Fitting a Minibinder to a DUF86 Domain Protein

The site on this DUF86 domain-containing protein poses a problem of mixed chemistry: greasy side chains lie among charged groups and loop backbone. A binder must cover the former while offering partners to any polar atoms it takes away from water. The binding effects described here, like the structures, are computed rather than measured.

Target sequence: MRREYKLFIQDILDSIKEIEEFVGDMDFNEFYSDRKTRSAVVLKIEIIEEATKNIPKEIKAKYKGLPWKNMAGMRDKTSHFYFGIDYKIVWNVIKKRLPEIKSEVENILKEMEKHKRNISCRNGFDKVPNKNKKEKKGKLPP

Starting 63-residue binder: MSEEEIEEKIEELFKEFGFSERLSEKLRKKYPNPAELLNYLMNLKRFLGTKEDRIEVAEEAVQ

In silico complex, binder last:
């Protein structure tokens, strides 16, 4: 449970970093002319949207600094209509929206690293009377 | 979609986005083909999740 949403948050960060690598120092005209790059960027934005939808509401409420609504996009409405992508709008997302999101996502992941250590140190297994069945190695996802 | 359905959707999106009549008129001048205008509005909705962001980007587009 707690590991699942961290992976989605990590996917968001990884996707933002990949977009930054793909775009590099391009200006808009270079970006627009590079069909491979613009397609890859849109794919990564879709990954960010999907990962955001998989993050539990209680986590979103805990980290209100992120614009979760913007990050989740409007995929449901878009799936009813096929329309061409407007790459000027995509460019705005890349240049004005993603940097702010990246900073906040990095902060969240740093906090999760601290809580991970605290949870390990505060493990109360010694308070559970006699069930020393520690490794249910079956922490397999279903 | 028929032209009438396209125009109805455009007006629905202008209202949903909170666009002023002035901004809406400028967008119609920039995108005189209704299908292209609808496509632009759908892209605003897809990639920008708040009214403030949609208005900001649309105002820049019609400058």
């Amino acid at each position: 449970m707690r590991r699942e949403y961290k992976l989605f948050i990590q996917d968001i960060l990884d996707s933002i970093k990949e977009i930054e690598e793909f775009v590099g120092d391009m200006d808009f005209n270079e970006f627009y002319s590079d069909r491979k790059t613009r397609s890859a960027v849109v794919l990564k934005i879709e990954i960010i949207e999907e990962a955001t939808k998989n993050i539990p509401k209680e986590i979103k409420a805990k980290y209100k600094g992120l614009p979760w609504k913007n990050m989740a996009g409007m995929r449901d409405k878009t799936s009813h209509f096929y329309f061409g992508i407007d790459y000027k709008i995509v460019w705005n997302v890349i240049k004005k929206r993603l940097p702010e999101i990246k900073s906040e996502v990095e902060n969240i992941l740093k906090e999760m690293e601290k809580h991970k250590r605290n949870i390990s140190c505060r493990n109360g297994f010694d308070k559970v009377p006699n069930k020393n069945k520690k490794e249910k190695k079956g922490k397999l996802p279903p | 979609m028929s032209e009438e359905e396209i125009e109805e959707k455009i007006e629905e999106l202008f209202k949903e986005f909170g666009f002023s009549e002035r901004l809406s008129e400028k967008l119609r001048k920039k995108y005189p083909n209704p299908a292209e205008l609808l496509n632009y509005l759908m892209n605003l909705k897809r990639f920008l999740g708040t009214k403030e962001d949609r208005i900001e980007v649309a105002e820049e587009a019609v400058q």

The binder meets the site mainly through its third and fourth helices and the loop between them. Each round mutates the best design so far and is compared with it.

Round one changes tyrosine 40 to arginine, and predicted binding gets far worse. The binder's Tyr40, in helix three, rests against target Ile89, while the variant finds no reliable pose. A charged, flexible side chain is probably a poor cover for that hydrocarbon.

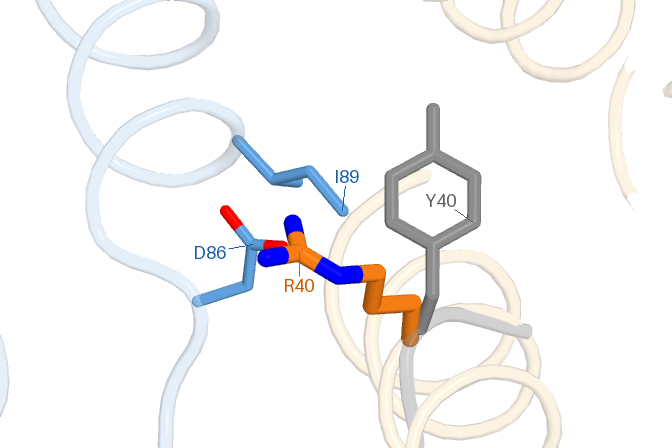
Tyrosine 40 to arginine, overlaid on the earlier pose near target Asp86 and Ile89, with the old side chain gray, the new orange and target residues blue. Throughout, dashed lines are the polar contacts of just the one model drawn; the description keeps to bonds found in a majority of the models.

Computationally, the binder carrying leucine 48 to isoleucine binds comparably to the best design so far. Both isomers reach from the loop to target Ile89, so the exact branching seems to matter little. Leucine stays.

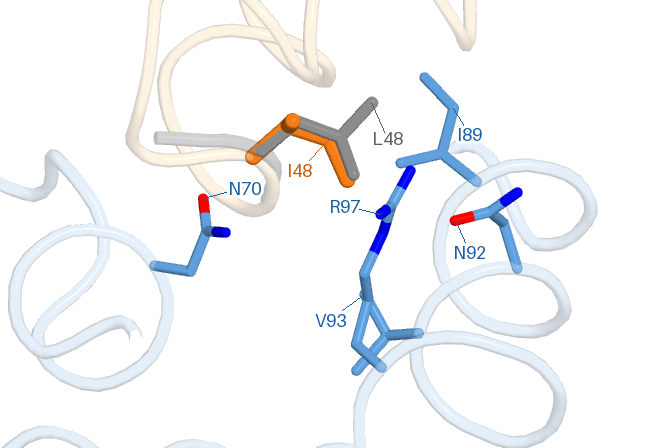
Leucine 48 to isoleucine, with target Ile89, Val93 and Arg97.

When leucine 48 to alanine is applied, binding should weaken sharply. No convincing complex forms, plausibly because a methyl group is too short to cover target Ile89.

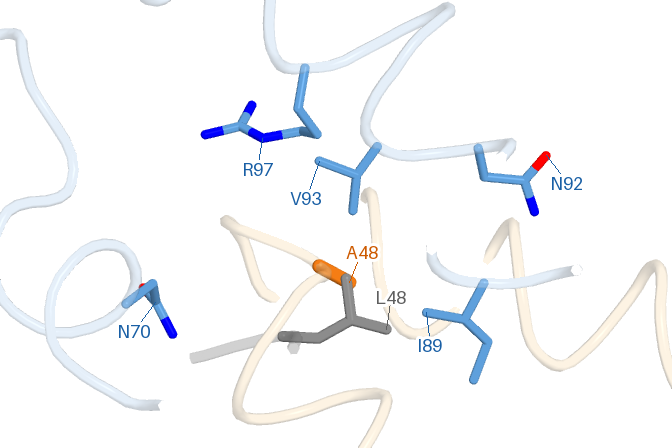
Leucine 48 to alanine, with target Ile89, Val93 and Arg97.

The variant combining lysine 45 to histidine and arginine 46 to tyrosine outperforms the best design so far in predicted binding. In helix three, His45 keeps lysine's contact with target Met74. Arg46 lay against target Thr78, whereas Tyr46 hydrogen-bonds to target Glu46 and Lys77 and leans on Lys77 and Phe81. The binder's Thr50 also gains a hydrogen bond to target Asn70. A ring with a hydroxyl plausibly suits this mixed surface, though the round cannot separate the mutations. Both carry forward.

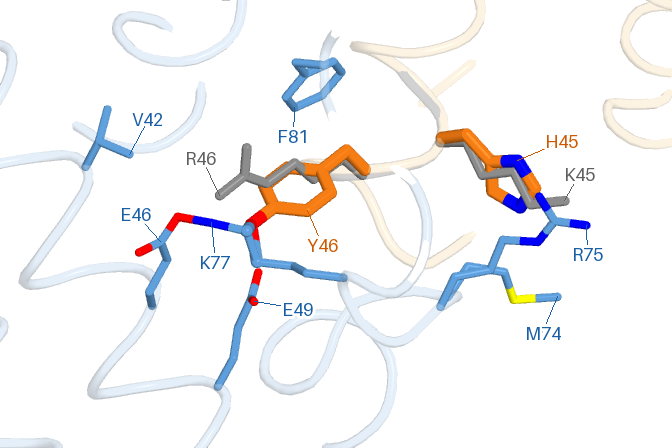
Arginine 46 to tyrosine and lysine 45 to histidine, with target Glu46, Met74, Lys77 and Phe81.

With asparagine 39 to aspartate, phenylalanine 47 to tyrosine and glutamate 60 to arginine, modelled binding comes out far weaker, and the pose is uncertain. Beforehand, Asn39 hydrogen-bonds to the backbone of target Gly84, Phe47 nestles among target Ile45, Ile85, Ile89 and Val90, and Glu60 pairs with target Lys96. A lost hydrogen-bond donor, a buried hydroxyl or a reversed charge could each be responsible.

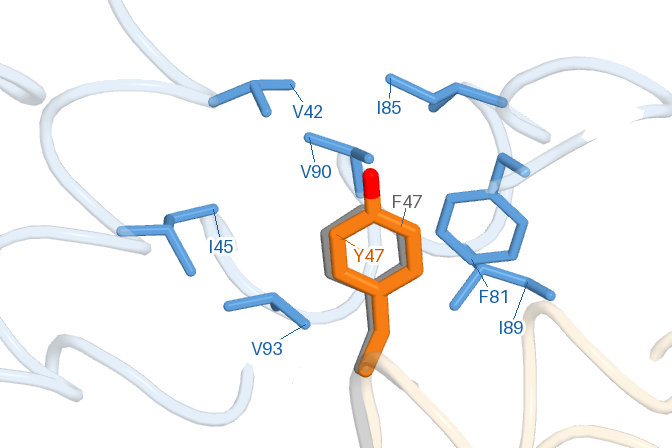
Phenylalanine 47 to tyrosine, overlaid on the earlier pose near target Ile45, Ile85, Ile89 and Val90.

Now, when it comes to tyrosine 40 to leucine, tyrosine 46 to tryptophan and valine 57 to tyrosine, predicted binding gets much worse, with no dependable placement. The first shrinks the cover over target Ile89, the second removes a hydroxyl near target Glu46, and the third adds bulk in helix four beside target Asn92. Their effects cannot be separated.

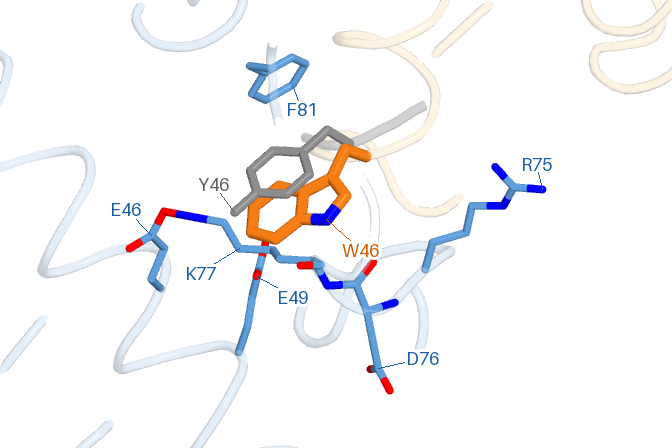
Tyrosine 46 to tryptophan, overlaid on the earlier pose near target Glu46, Lys77 and Phe81.

Computationally, phenylalanine 47 to glutamine, glutamate 56 to aspartate and glutamate 60 to lysine together compare very unfavorably with the best design so far. No trustworthy pose emerges. Glutamine may suit the greasy pocket poorly, but the mutations also alter the binder's salt-bridge partners for target Arg97 and Lys96.

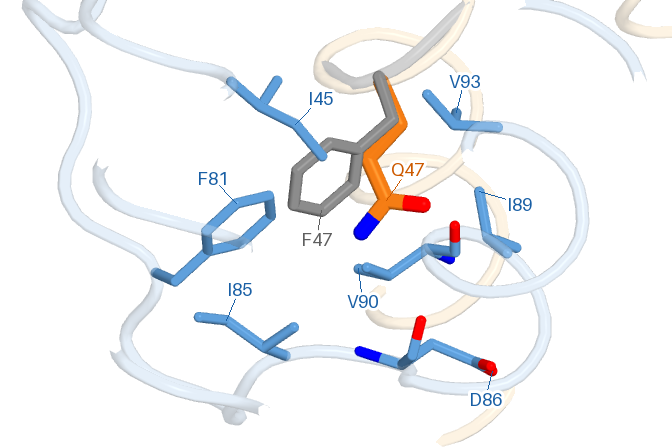
Phenylalanine 47 to glutamine, overlaid on the earlier pose near target Ile85, Ile89 and Val90.

When histidine 45 to glutamate, aspartate 53 to glutamate and arginine 54 to tyrosine are applied, binding should strengthen. Glu45 still touches target Met74. In helix four, Glu53 keeps the salt bridge to target Arg97 and rests on target Asn70, where aspartate made a hydrogen bond. Neither residue at binder position 54 makes lasting contact. The binder's Tyr46 and Phe47 gain hydrogen bonds involving backbone to target Lys77 and Arg97, respectively, while its Glu56 loses a bridge to Arg97. The binder may be seating differently, but no single mutation can take the credit. All three carry forward.

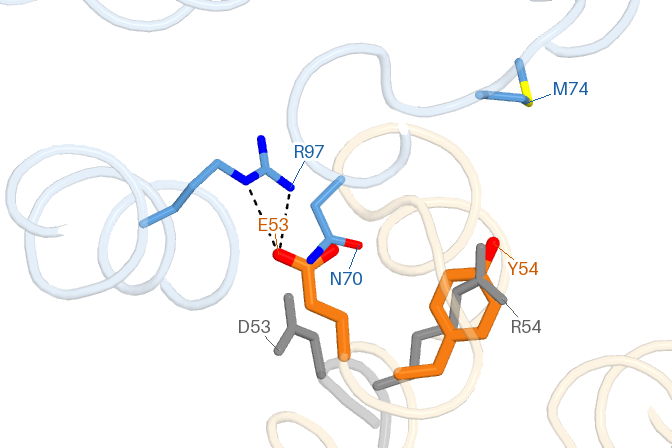
Aspartate 53 to glutamate and arginine 54 to tyrosine, with target Asn70, Met74 and Arg97.

The variant with tyrosine 31 to histidine and glutamate 45 to glutamine underperforms the best design so far in predicted binding. Loop residue Tyr31 only grazes target Asp86, histidine makes no lasting contact, and Gln45 still meets target Met74. The binder even gains contacts, from Tyr40 to target Asp86 and from Thr50 to target Asn70, so the contacts do not explain the decline.

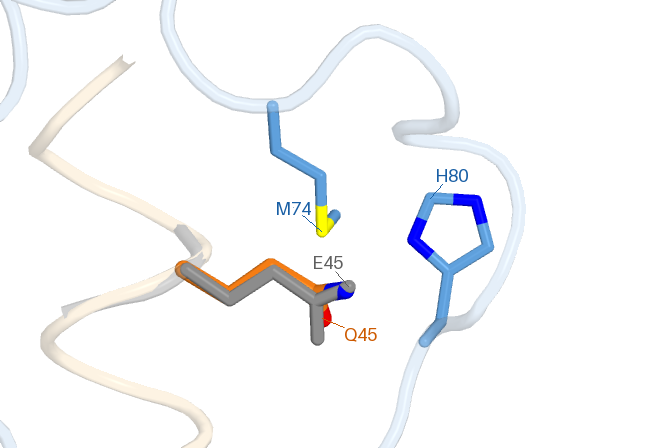
Glutamate 45 to glutamine, with target Met74 and His80.

With tyrosine 46 to phenylalanine, glycine 49 to serine and glutamate 60 to aspartate, computed binding comes out far weaker and the pose is unresolved. Phenylalanine lacks the hydroxyl for target Glu46, serine may crowd a loop that skims target Lys69, Asn70 and Gly73, and aspartate has less reach toward target Asn92 and Lys96. Any of these might matter.

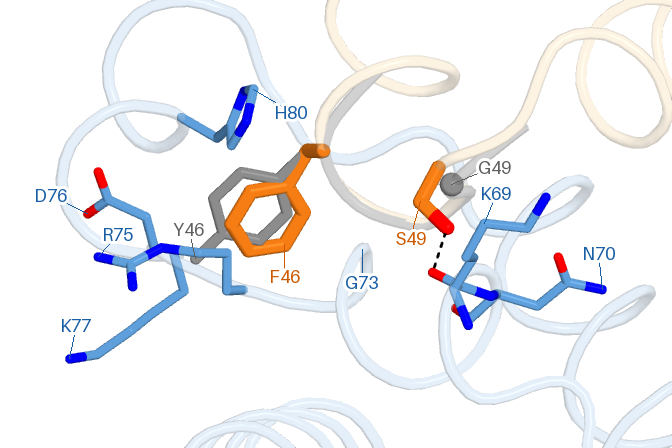
Tyrosine 46 to phenylalanine and glycine 49 to serine, with target Asn70, Gly73 and Lys77.

As for leucine 44 to valine with glutamate 45 to threonine, predicted binding gets far worse, without a credible pose. The original residues touch target Ile89 and Met74, respectively. Both replacements are shorter and beta-branched, which could cost reach and unsettle helix three.

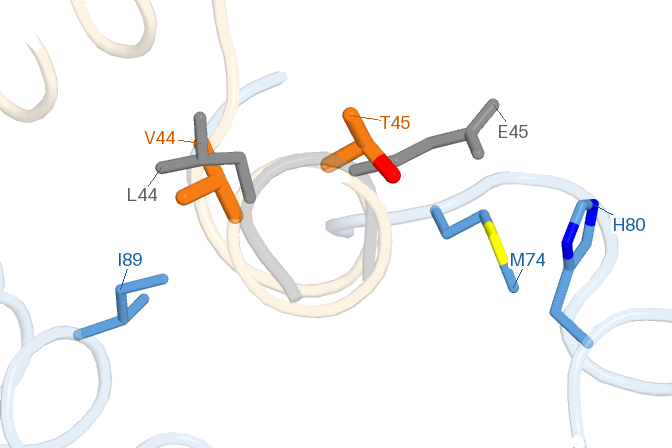
Leucine 44 to valine and glutamate 45 to threonine, overlaid on the earlier pose near target Met74 and Ile89.

Computationally, the binder carrying glutamate 56 to aspartate alone binds more favorably than the best design so far. Glu56 merely brushes target Lys96, and Asp56 has no persistent contact. The binder's Thr50 gains a hydrogen bond involving backbone to target Asn70, but so did the round nine variant, leaving the cause unclear. Asp56 carries forward, a reminder that a mutation from a poorly scoring combination can help in another context.

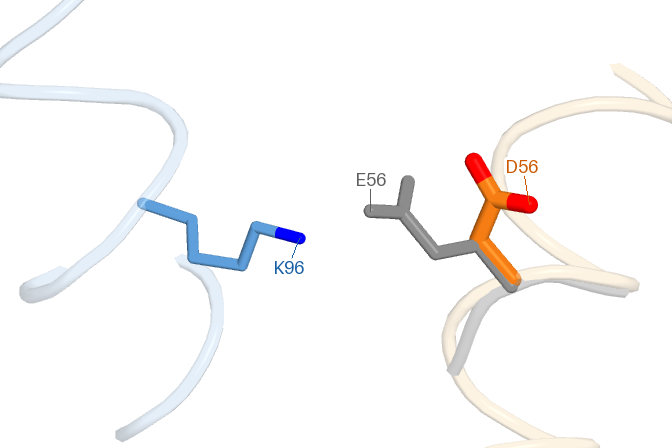
Glutamate 56 to aspartate, with target Lys96.

When leucine 48 to glutamate and glutamate 60 to valine are applied, binding should weaken greatly, and no clear pose remains. One puts charge where leucine covered target Ile89, and the other removes a hydrogen bond to target Asn92. Either could contribute.

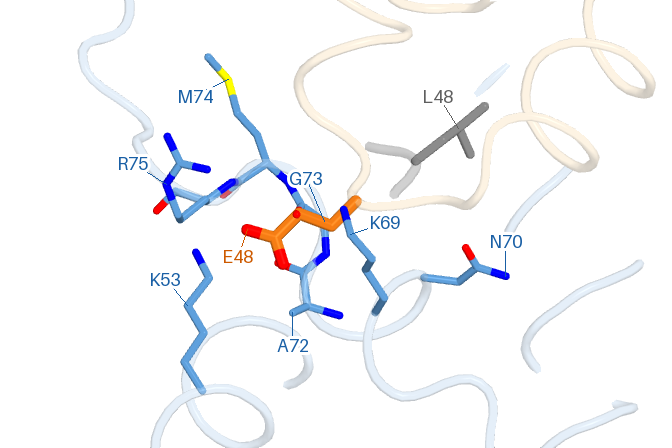
Leucine 48 to glutamate, overlaid on the earlier pose near target Lys69, Asn70 and Met74.

The leucine 48 to tyrosine variant falls far below the best design so far in predicted binding, and cannot be placed with confidence. Taken with alanine and isoleucine, this suggests that the spot beside target Ile89 needs a medium-sized aliphatic group.

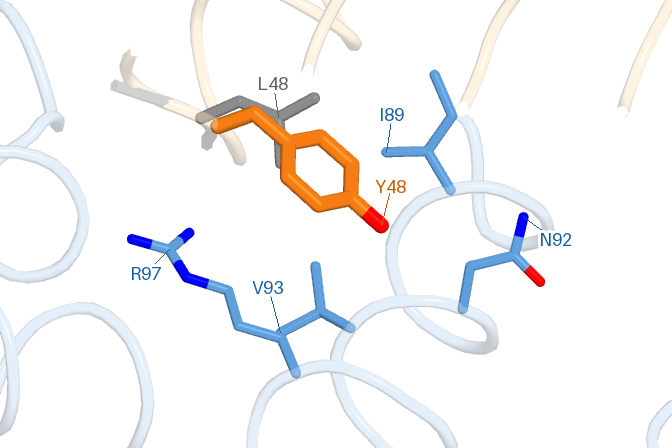
Leucine 48 to tyrosine, with target Ile89, Asn92, Val93 and Arg97.

With tyrosine 46 to arginine, which restores the starting residue, modelled binding comes out far weaker. Arginine forms a salt bridge with target Glu46 but gives up tyrosine's contacts with target Met74 and Lys77. The binder's Phe47 also loses target Val42, and Thr50 loses its hydrogen bonds to target Asn70. The ion pair apparently cannot replace a ring that helps seat its neighbors.

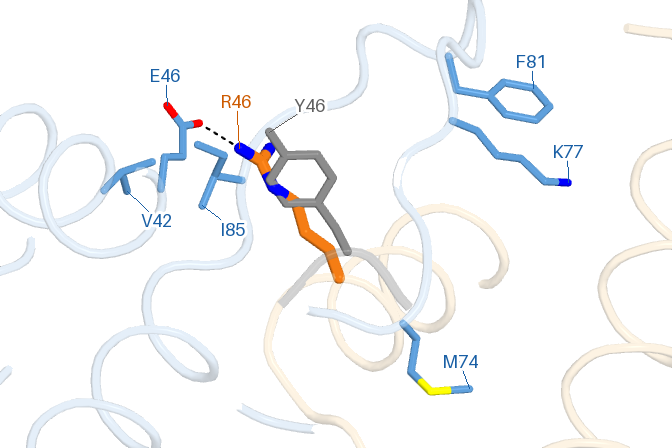
Tyrosine 46 to arginine, with target Val42, Glu46, Met74 and Lys77.

Turning to tyrosine 40 to methionine, phenylalanine 47 to lysine and glutamate 53 to lysine, predicted binding gets far worse, with no settled pose. Together they remove a ring from target Ile89, put charge into the hydrophobic pocket and replace the acid facing target Arg97 with a base. Each is a plausible liability.

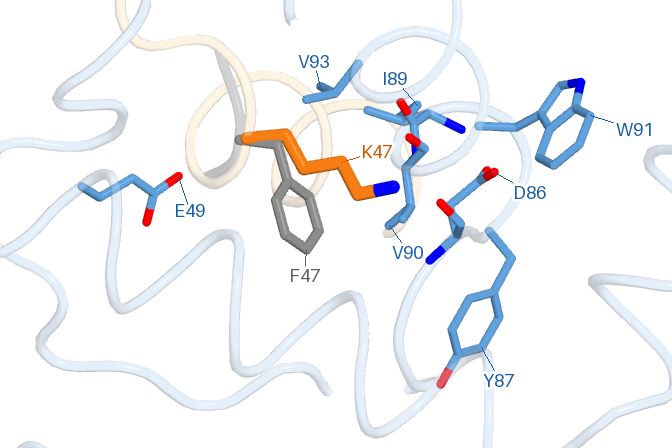
Phenylalanine 47 to lysine, overlaid on the earlier pose near target Ile89, Val90 and Val93.

The best design overall comes from round twelve and carries Glu45, Tyr46, Glu53, Tyr54 and Asp56. It is predicted to bind far better than the start, with a confidently modelled interface.

Final binder: MSEEEIEEKIEELFKEFGFSERLSEKLRKKYPNPAELLNYLMNLEYFLGTKEEYIDVAEEAVQ

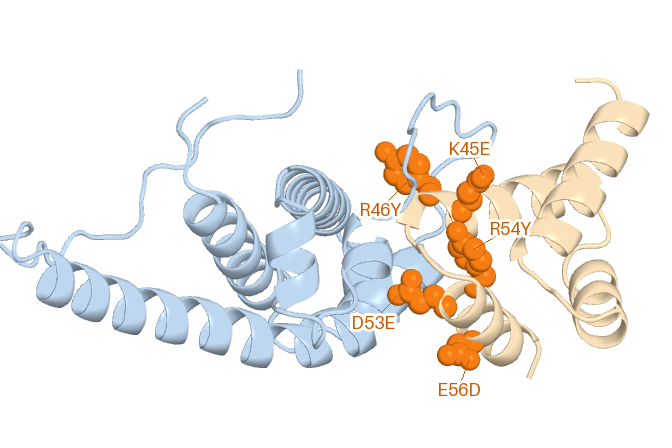
The whole final complex, with the target pale blue, the binder pale orange and side chains that differ from the start as orange spheres.

The predictions favor a hydrophobic center: the binder's Phe47 among target Val42, Ile45, Ile85, Ile89 and Val90, with Tyr40, Leu44 and leucine or isoleucine at 48 covering Ile89. Beside it, they favor tyrosine at binder position 46, bonding to target Glu46, Met74 and Lys77. Polar binder residues complete the rim, with Asn39 and Asn43 on the target loop around Gly84, Thr50 on Asn70, Glu53 on Arg97 and Glu60 on Asn92. Glu45 rests on target Met74, and aspartate is preferred to glutamate at binder position 56.

The clearest things to avoid in the binder are arginine at 40 or 46 and alanine or tyrosine at 48. Polar replacements at 47, shorter branched residues at 44 and 45, and positive charge at 53 or 60 also look unfavorable, although that evidence comes only from combined mutations.